Designing a minibinder against a GGDEF domain protein

The target was a GGDEF domain-containing protein from Rhizobiaceae, and the sequence used may represent just one domain of it.

Target sequence: MRGSLLCQQLERNAERDELTGLLNRRSLARIGGMLWNEAPGETAVSAILLDIDHFKRFNDVHGHIEGDACIRAVSQCIRAAVDEAAFVFRFGGEEILVLAPGREPLQALAMAERIRSAIEGLRIPHRGLTDGCVTASLGTASAIAADTTLERLLQKADDALYEAKRMGRNTVVLATDAEPDAQVA

The site lay where a helix runs beside a strand near the C-terminal end of this sequence. The binder was a 68-residue miniprotein that met the site mainly with two helices.

Starting binder: SDEIIRVYLPSGKSVELPIDEKDPNLSDEDKETLIDILKRAAKGDPSAQKIIKSYLKYNGLDYDEVLQ

A model of the two together, with the target as the first chain:
């Protein structure tokens, strides 16, 4: 009896984020390892890293209960916008990762734009902004799995996400960084 | 077939993207999304224009030089 509650807590945290039902960051290591070890030789893999725009201000104005509801709504929106082959993770507090095996740069860009547009289309009021709604910024990166690691791919996506924010948020940036060998070397 | 999709911007200039409408790796939904991005950029949508800028940069092109 006593171990049942602890077991239930461990089961709830094993692969899923309790707030969103998305995969948790812990599952990323396992799923990433599976994908990289089992990918066919020239398999493309894409990462889309998403951050909710001005989310700290959203919480300051709306409170954390509404902040949690916002993250849930965004998460549901993302799951509905991606195909079944994609893995969706809560990567950080307000960051969501889509890992899409078999997807190339244009496919990832199209998917990311569908996610961005769907989130904007929720029309969730953001009272911390003048006449604003909740939006998201997204960075995408793509590579042949055999030519990279999960960590390198995620770093490229993170760099692209940073640029999306610098460009004014509510947009998608496709990573253009160093493909040292793949830069047609 | 190798078709180039041409989209006219509010300035009257055009952008050509080499999106093969018969590319078997792009779903119909993907193609529709990419075309929609181009059309919105042509109408002055700031989000779509930033996306086009990023895509051109990915292909080694400078947005300002291409869209003179």
């Amino acid at each position: 009896m006593r171990g049942s509650l602890l077991c239930q807590q461990l089961e709830r945290n094993a692969e899923r984020d309790e707030l969103t039902g998305l995969l948790n960051r812990r599952s990323l290591a396992r799923i990433g390892g599976m994908l990289w070890n089992e990918a066919p030789g020239e398999t493309a893999v894409s990462a889309i890293l998403l951050d909710i725009d001005h989310f700290k201000r959203f919480n300051d104005v709306h409170g954390h209960i509404e902040g949690d509801a916002c993250i849930r709504a965004v998460s549901q929106c993302i799951r509905a916008a991606v195909d079944e082959a994609a893995f969706v993770f809560r990567f950080g507090g307000e960051e969501i990762l889509v890992l899409a095996p078999g997807r190339e740069p244009l496919q990832a860009l199209a998917m990311a734009e569908r996610i961005r547009s769907a989130i904007e289309g929720l029309r969730i009021p953001h009272r911390g902004l003048t006449d604003g709604c909740v939006t998201a910024s997204l960075g995408t990166a793509s590579a042949i799995a055999a030519d990279t690691t999960l960590e390198r791919l995620l770093q490229k996506a993170d760099d692209a996400l940073y640029e999306a924010k610098r460009m004014g948020r509510n947009t998608v940036v496709l990573a253009t960084d160093a493909e040292p060998d793949a830069q047609v070397a | 077939s190798d078709e180039i999709i041409r989209v006219y911007l509010p300035s009257g200039k055009s952008v050509e993207l080499p999106i093969d409408e018969k590319d078997p790796n792009l779903s119909d939904e993907d193609k529709e999304t990419l075309i929609d991005i181009l059309k919105r950029a042509a109408k002055g949508d700031p989000s779509a224009q930033k996306i086009i800028k990023s895509y051109l940069k990915y292909n080694g092109l400078d947005y300002d030089e291409v869209l003179q």

The target's helix offered nonpolar P105, L106, L109 and A110, followed by charged E113, R114 and R116. Nearby, M167 and a loop through T171 led into the strand V172 to L174, with T176 beyond. The binder's first helix lay against the target's helix, while its second reached across to the strand. All structures and effects described here came from computational prediction, and none was measured.

The first variant was L34→I/I51→T. In the binder's first helix, L34 had rested on target L106 and A110, and in the second, I51 had touched L109, E113 and V172. Predicted binding was improved, and the pair became the running best. I34 kept the leucine's partners. T51 still met L109 and V172, left E113, and added hydrogen bonds to T171 and the V172 backbone. Threonine's methyl and hydroxyl plausibly suited a spot where nonpolar surface meets exposed backbone, though neither change was tested alone.

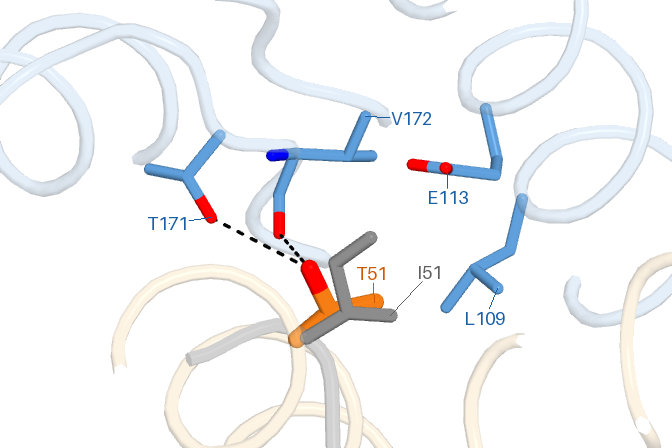
I51→T near target L109, E113, T171 and V172, with the old side chain gray, the new one orange and target residues blue. Throughout, dashed lines are the polar contacts of just the one model drawn; the description keeps to bonds found in a majority of the models.

Next came K22→Q, at a binder loop position with no lasting target contact. Predicted binding was essentially unchanged, and the running best stayed. The glutamine found no partner either.

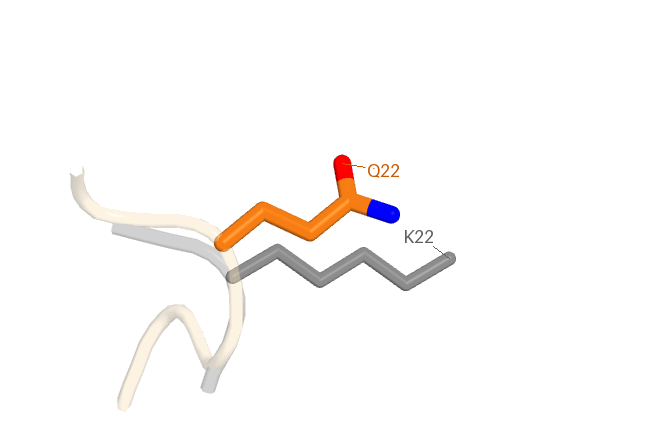
K22→Q, with no target residue near enough to draw.

K50→T changed a lysine in the binder's second helix that lay against target M167. This improved predicted binding and was carried forward. T50 touched both M167 and T171. A short, branched side chain may have settled between them more readily than a long, flexible one.

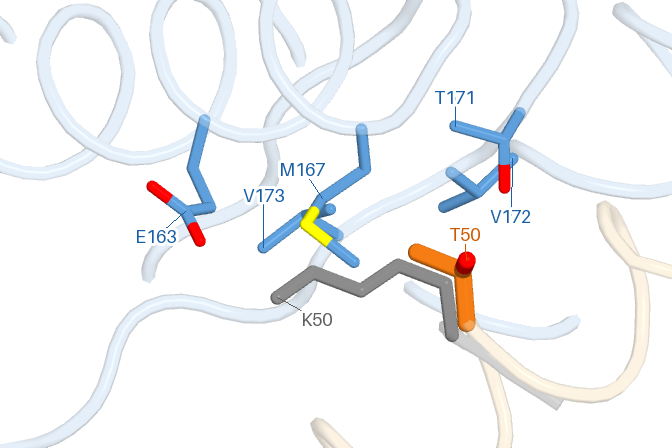
K50→T beside target E163, M167 and T171 to V173.

K22→Q was then tried on the new running best, where the lysine still made no steady contact. Again predicted binding was about unchanged, with Q22 also clear of the target, and the change was left out.

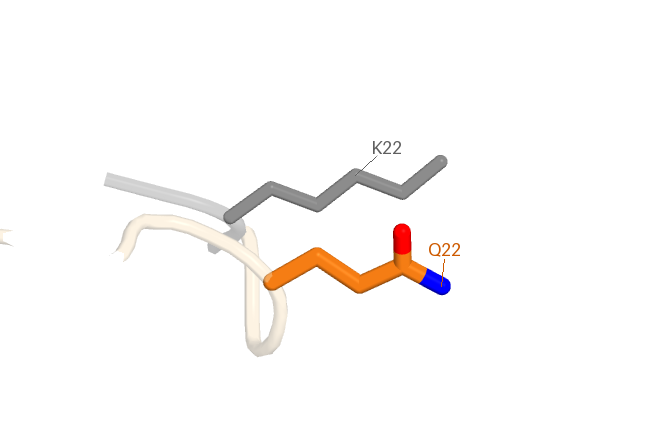
K22→Q, with no target residue in range.

S47→Y/S54→T altered the binder's second helix. S47 had hydrogen bonded to the backbone of target N170 and, through its own backbone, to T171. S54 had sat against V173 and L174, hydrogen bonding to the L174 backbone. Predicted binding was reduced, and the variant was dropped. Y47 spread over R169, N170 and T171 but lost the bond to N170, whereas T54 kept the serine's contacts. The lost bond was a possible cause, although the extra methyl at 54 may also have mattered.

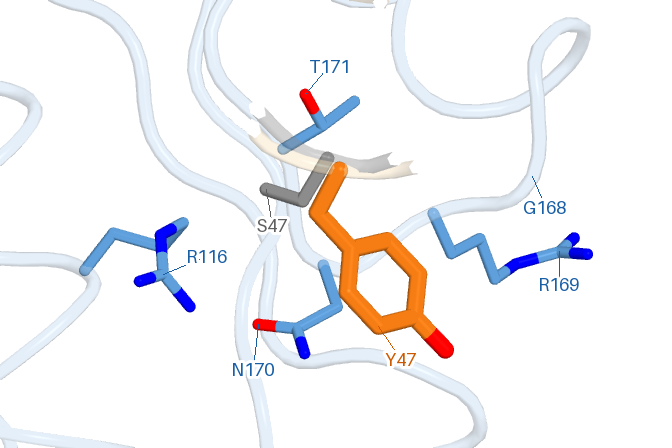
S47→Y beside target R116 and G168 to T171.

In Y8→R/K22→Q, both the strand tyrosine and the loop lysine of the binder had lacked steady target contacts. The pair left predicted binding roughly unchanged and was not kept. Neither replacement engaged the target.

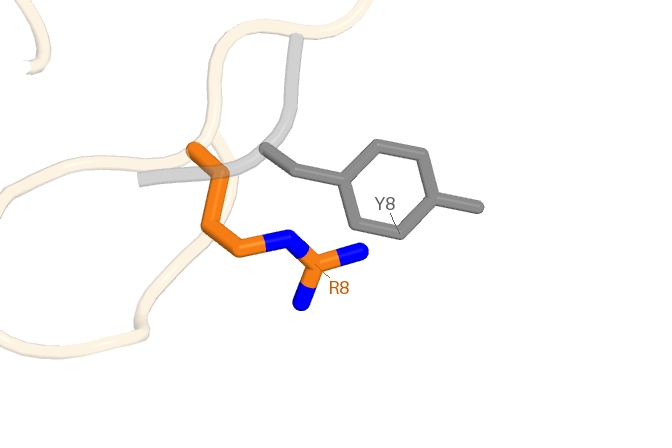
Y8→R with the old binder overlaid on the new pose and no target residue close enough to show.

L9→G/D62→K changed another strand residue and another loop residue of the binder, neither in regular contact with the target. Predicted binding was little changed, so the running best stood. G9 and K62 stayed off the interface too, although this did not establish that the fold would be equally stable with a glycine in its strand.

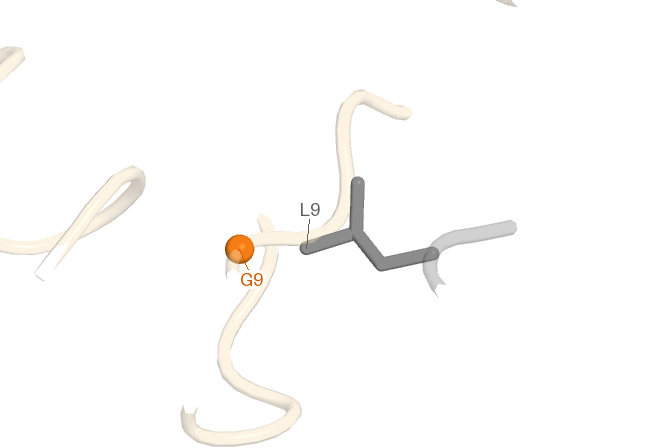
L9→G with the old binder overlaid on the new pose and no target residue nearby.

K22→Q/I37→T paired the loop change with one in the binder's first helix, where I37 had leaned on target E113. Predicted binding was improved, and both changes entered the running best. T37 only grazed E113, binder I34 now reached L109, and binder D36 no longer sat near the like-charged E113. Since K22→Q alone had been neutral, I37→T was the likely source, perhaps because it withdrew a greasy side chain from a carboxylate that prefers polar company.

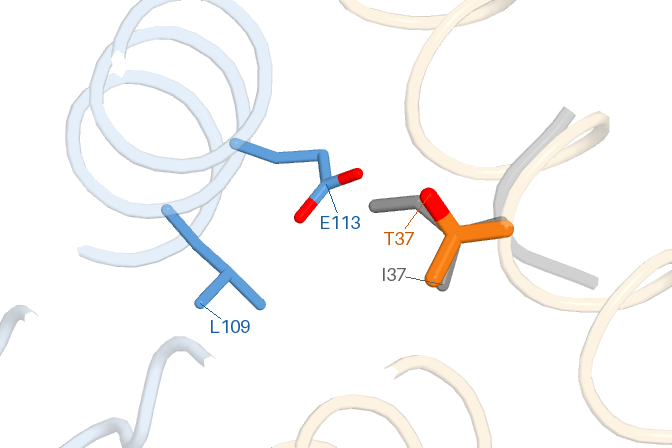
I37→T beside target L109 and E113.

T50→N/S54→K replaced the binder threonine resting on M167 and T171 and the serine bonded to the L174 backbone. Predicted binding was sharply reduced, and the pair was discarded. The binder could no longer be placed reliably, so no new contacts could be read. Lysine may have been too long to fit against the strand, but the asparagine could have contributed.

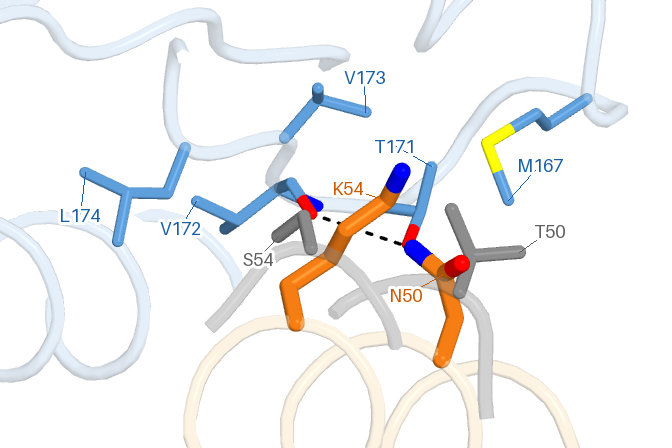
T50→N/S54→K with target M167 and T171 to L174.

S54→A, by itself, removed just the hydroxyl from the binder serine that touched V173 and bonded to L174. The reduction in predicted binding was large, and serine was retained. A54 merely brushed L109 and L174, with no hydrogen bond, and farther away binder T33 lost its bond to R114. Because alanine adds no bulk, this suggested that the hydroxyl itself helped hold the binder in register on the strand.

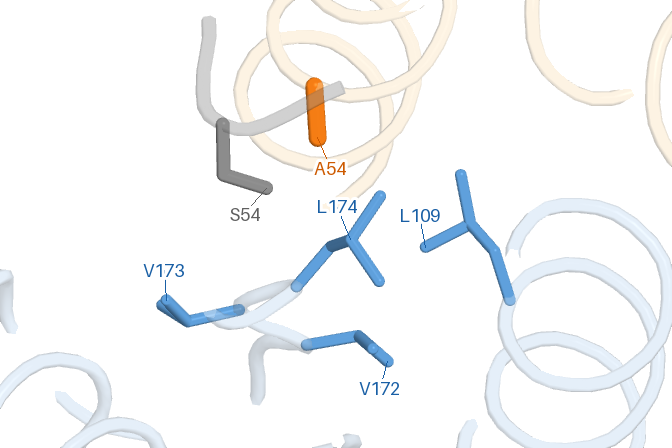
S54→A near target L109 and V172 to L174.

In T50→K/Y58→N, binder T50 had contacted M167 and T171, and the ring of Y58 had covered P105, L174 and T176. Predicted binding was greatly reduced, so neither change was kept. K50 touched M167 and bonded to its backbone but gave up T171, while N58 reached only L174. Lysine had already done less well than threonine at 50, and losing the aromatic cover probably added to the cost.

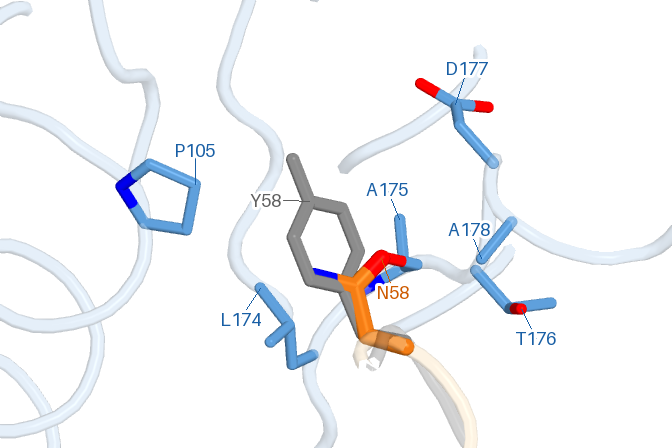
Y58→N near target P105 and L174 to A178.

L26→M/S54→N changed a binder loop leucine that touched target L106, along with the serine bonded to L174. Here predicted binding was heavily reduced, and the running best held. M26 met L106 and Q107. N54 touched L109 and L174 but bonded to the backbone of V172 instead, and binder I19 and I34 both lost L106. The longer amide may have shifted the binder, though the methionine's share was not isolated.

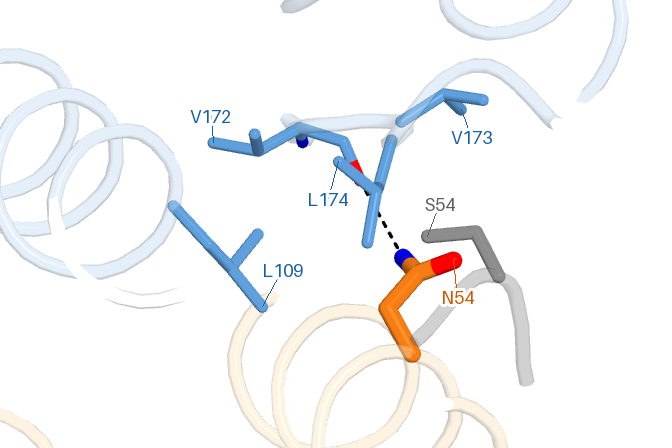
S54→N near target L109 and V172 to L174.

Y8→R was then tested alone, at the binder strand position that had no stable target partner. Predicted binding remained about unchanged, and it was not adopted. The arginine did not engage the target either.

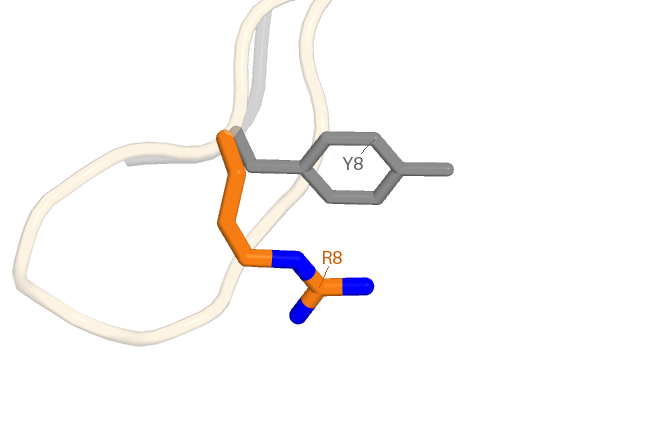
Y8→R, with no target residue near enough to appear.

I34→L/T50→R replaced the binder isoleucine touching L106, L109 and A110 and the threonine touching M167 and T171. With reduced predicted binding, the variant was set aside. L34 lost L109. R50 touched M167, G168 and T171 and bonded to the backbones of M167 and R169. Those added contacts did not yield a net gain, possibly because pinning a flexible arginine is costly or because L109 had been lost.

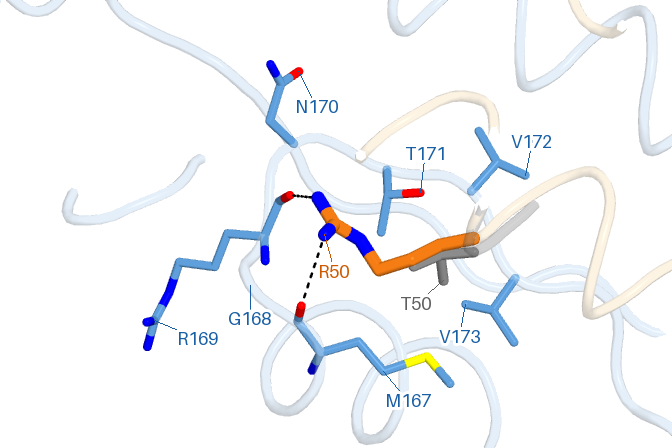
T50→R beside target M167 to V173.

R40→V/T51→S involved both binder helices. R40 had formed a salt bridge with target E113 while lying near the like-charged R116, and T51 had touched L109 and V172 and bonded to T171 and the V172 backbone. Predicted binding was reduced, and the pair was not carried forward. V40 made no lasting contact, and S51 kept only the backbone bond. Either the missing salt bridge or the missing methyl could have been responsible.

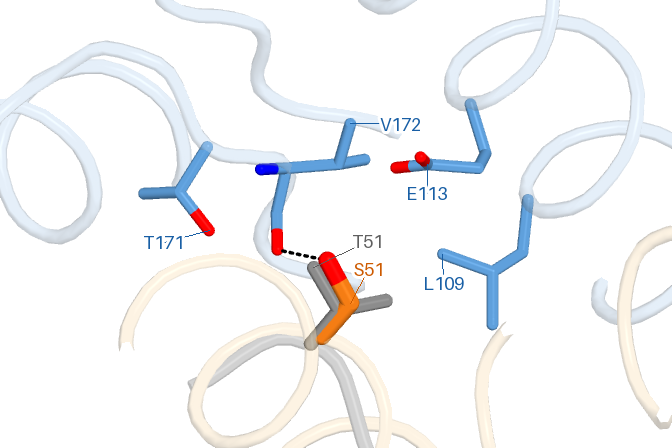
T51→S near target L109, E113, T171 and V172.

In D30→P/S54→R, binder D30 had touched A110 and formed a salt bridge with R114, and S54 had held the L174 backbone. A steep reduction in predicted binding followed, and the variant was dropped. No trustworthy binding position emerged. Proline removes the charge and can distort a helix, and arginine probably crowded the strand, but their effects could not be separated.

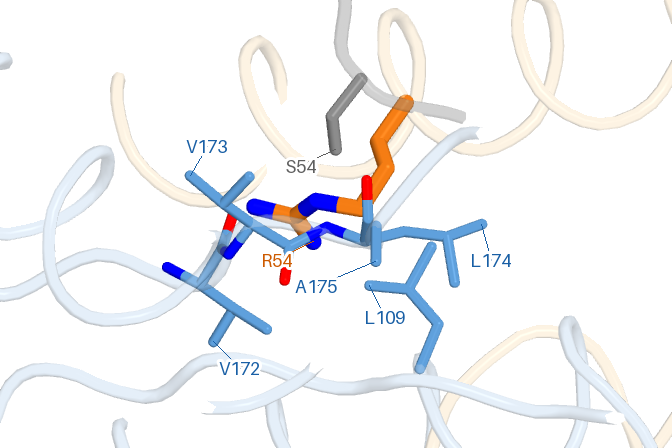
S54→R overlaid on the earlier design's pose, with target L109 and V172 to A175.

T51→V/K57→P changed the binder threonine bonded to T171 and V172 and a second-helix lysine resting on T176. Predicted binding was strongly reduced, leaving the running best in place. V51 kept the nonpolar contacts with L109 and V172 but had no hydroxyl for hydrogen bonding. P57 left the target, and binder Y58 lost T176 as well. Both the missing bonds and a helix disturbed by proline were plausible causes.

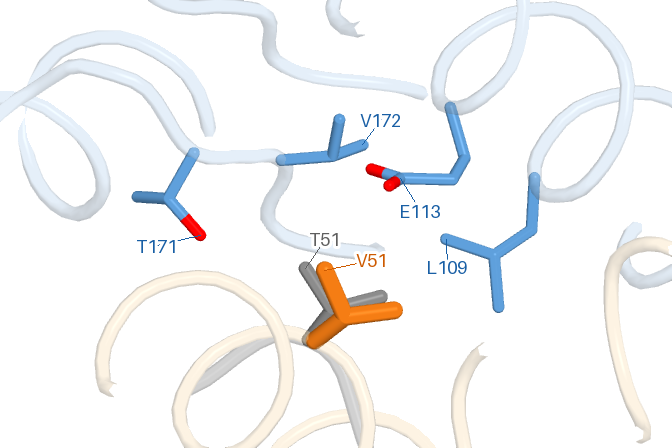
T51→V near target L109, E113, T171 and V172.

The best design overall therefore carried K22→Q/L34→I/I37→T/K50→T/I51→T. Its predicted binding was greatly improved over the start, and its interface was modelled with confidence.

Final binder: SDEIIRVYLPSGKSVELPIDEQDPNLSDEDKETIIDTLKRAAKGDPSAQTTIKSYLKYNGLDYDEVLQ

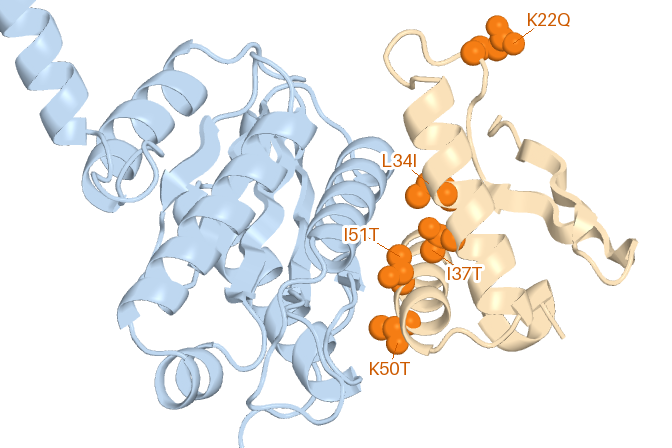
The final complex, with the target pale blue, the binder pale orange and side chains that differ from the start as orange spheres.

Along the target's strand and the loop before it, the predictions favored small hydroxyl side chains: binder S47 bonding to N170, T50 resting on M167 and T171, T51 combining nonpolar contact with bonds to T171 and V172, and S54 bonding to the L174 backbone. The evidence was clearest at 54, where removing the hydroxyl alone was very costly and every variant with a larger residue also lost ground.

Around the target's helix, the favored design placed nonpolar binder I19, L26, I34 and Y55 on the patch around L106, with aromatic Y58 over P105 and L174. Binder E29 and D30 paired with R114, R40 paired with E113, and threonine was preferred to isoleucine at 37. Several of these residues were changed only in pairs or not at all, so their individual importance remained uncertain. The predictions argued against replacing S54 or putting long basic residues at 50 and, more tentatively, against bulk at 47, a small residue at 58 or proline in the contacting helices. The changes at binder positions 8, 9, 22 and 62, away from the site, offered no evident benefit.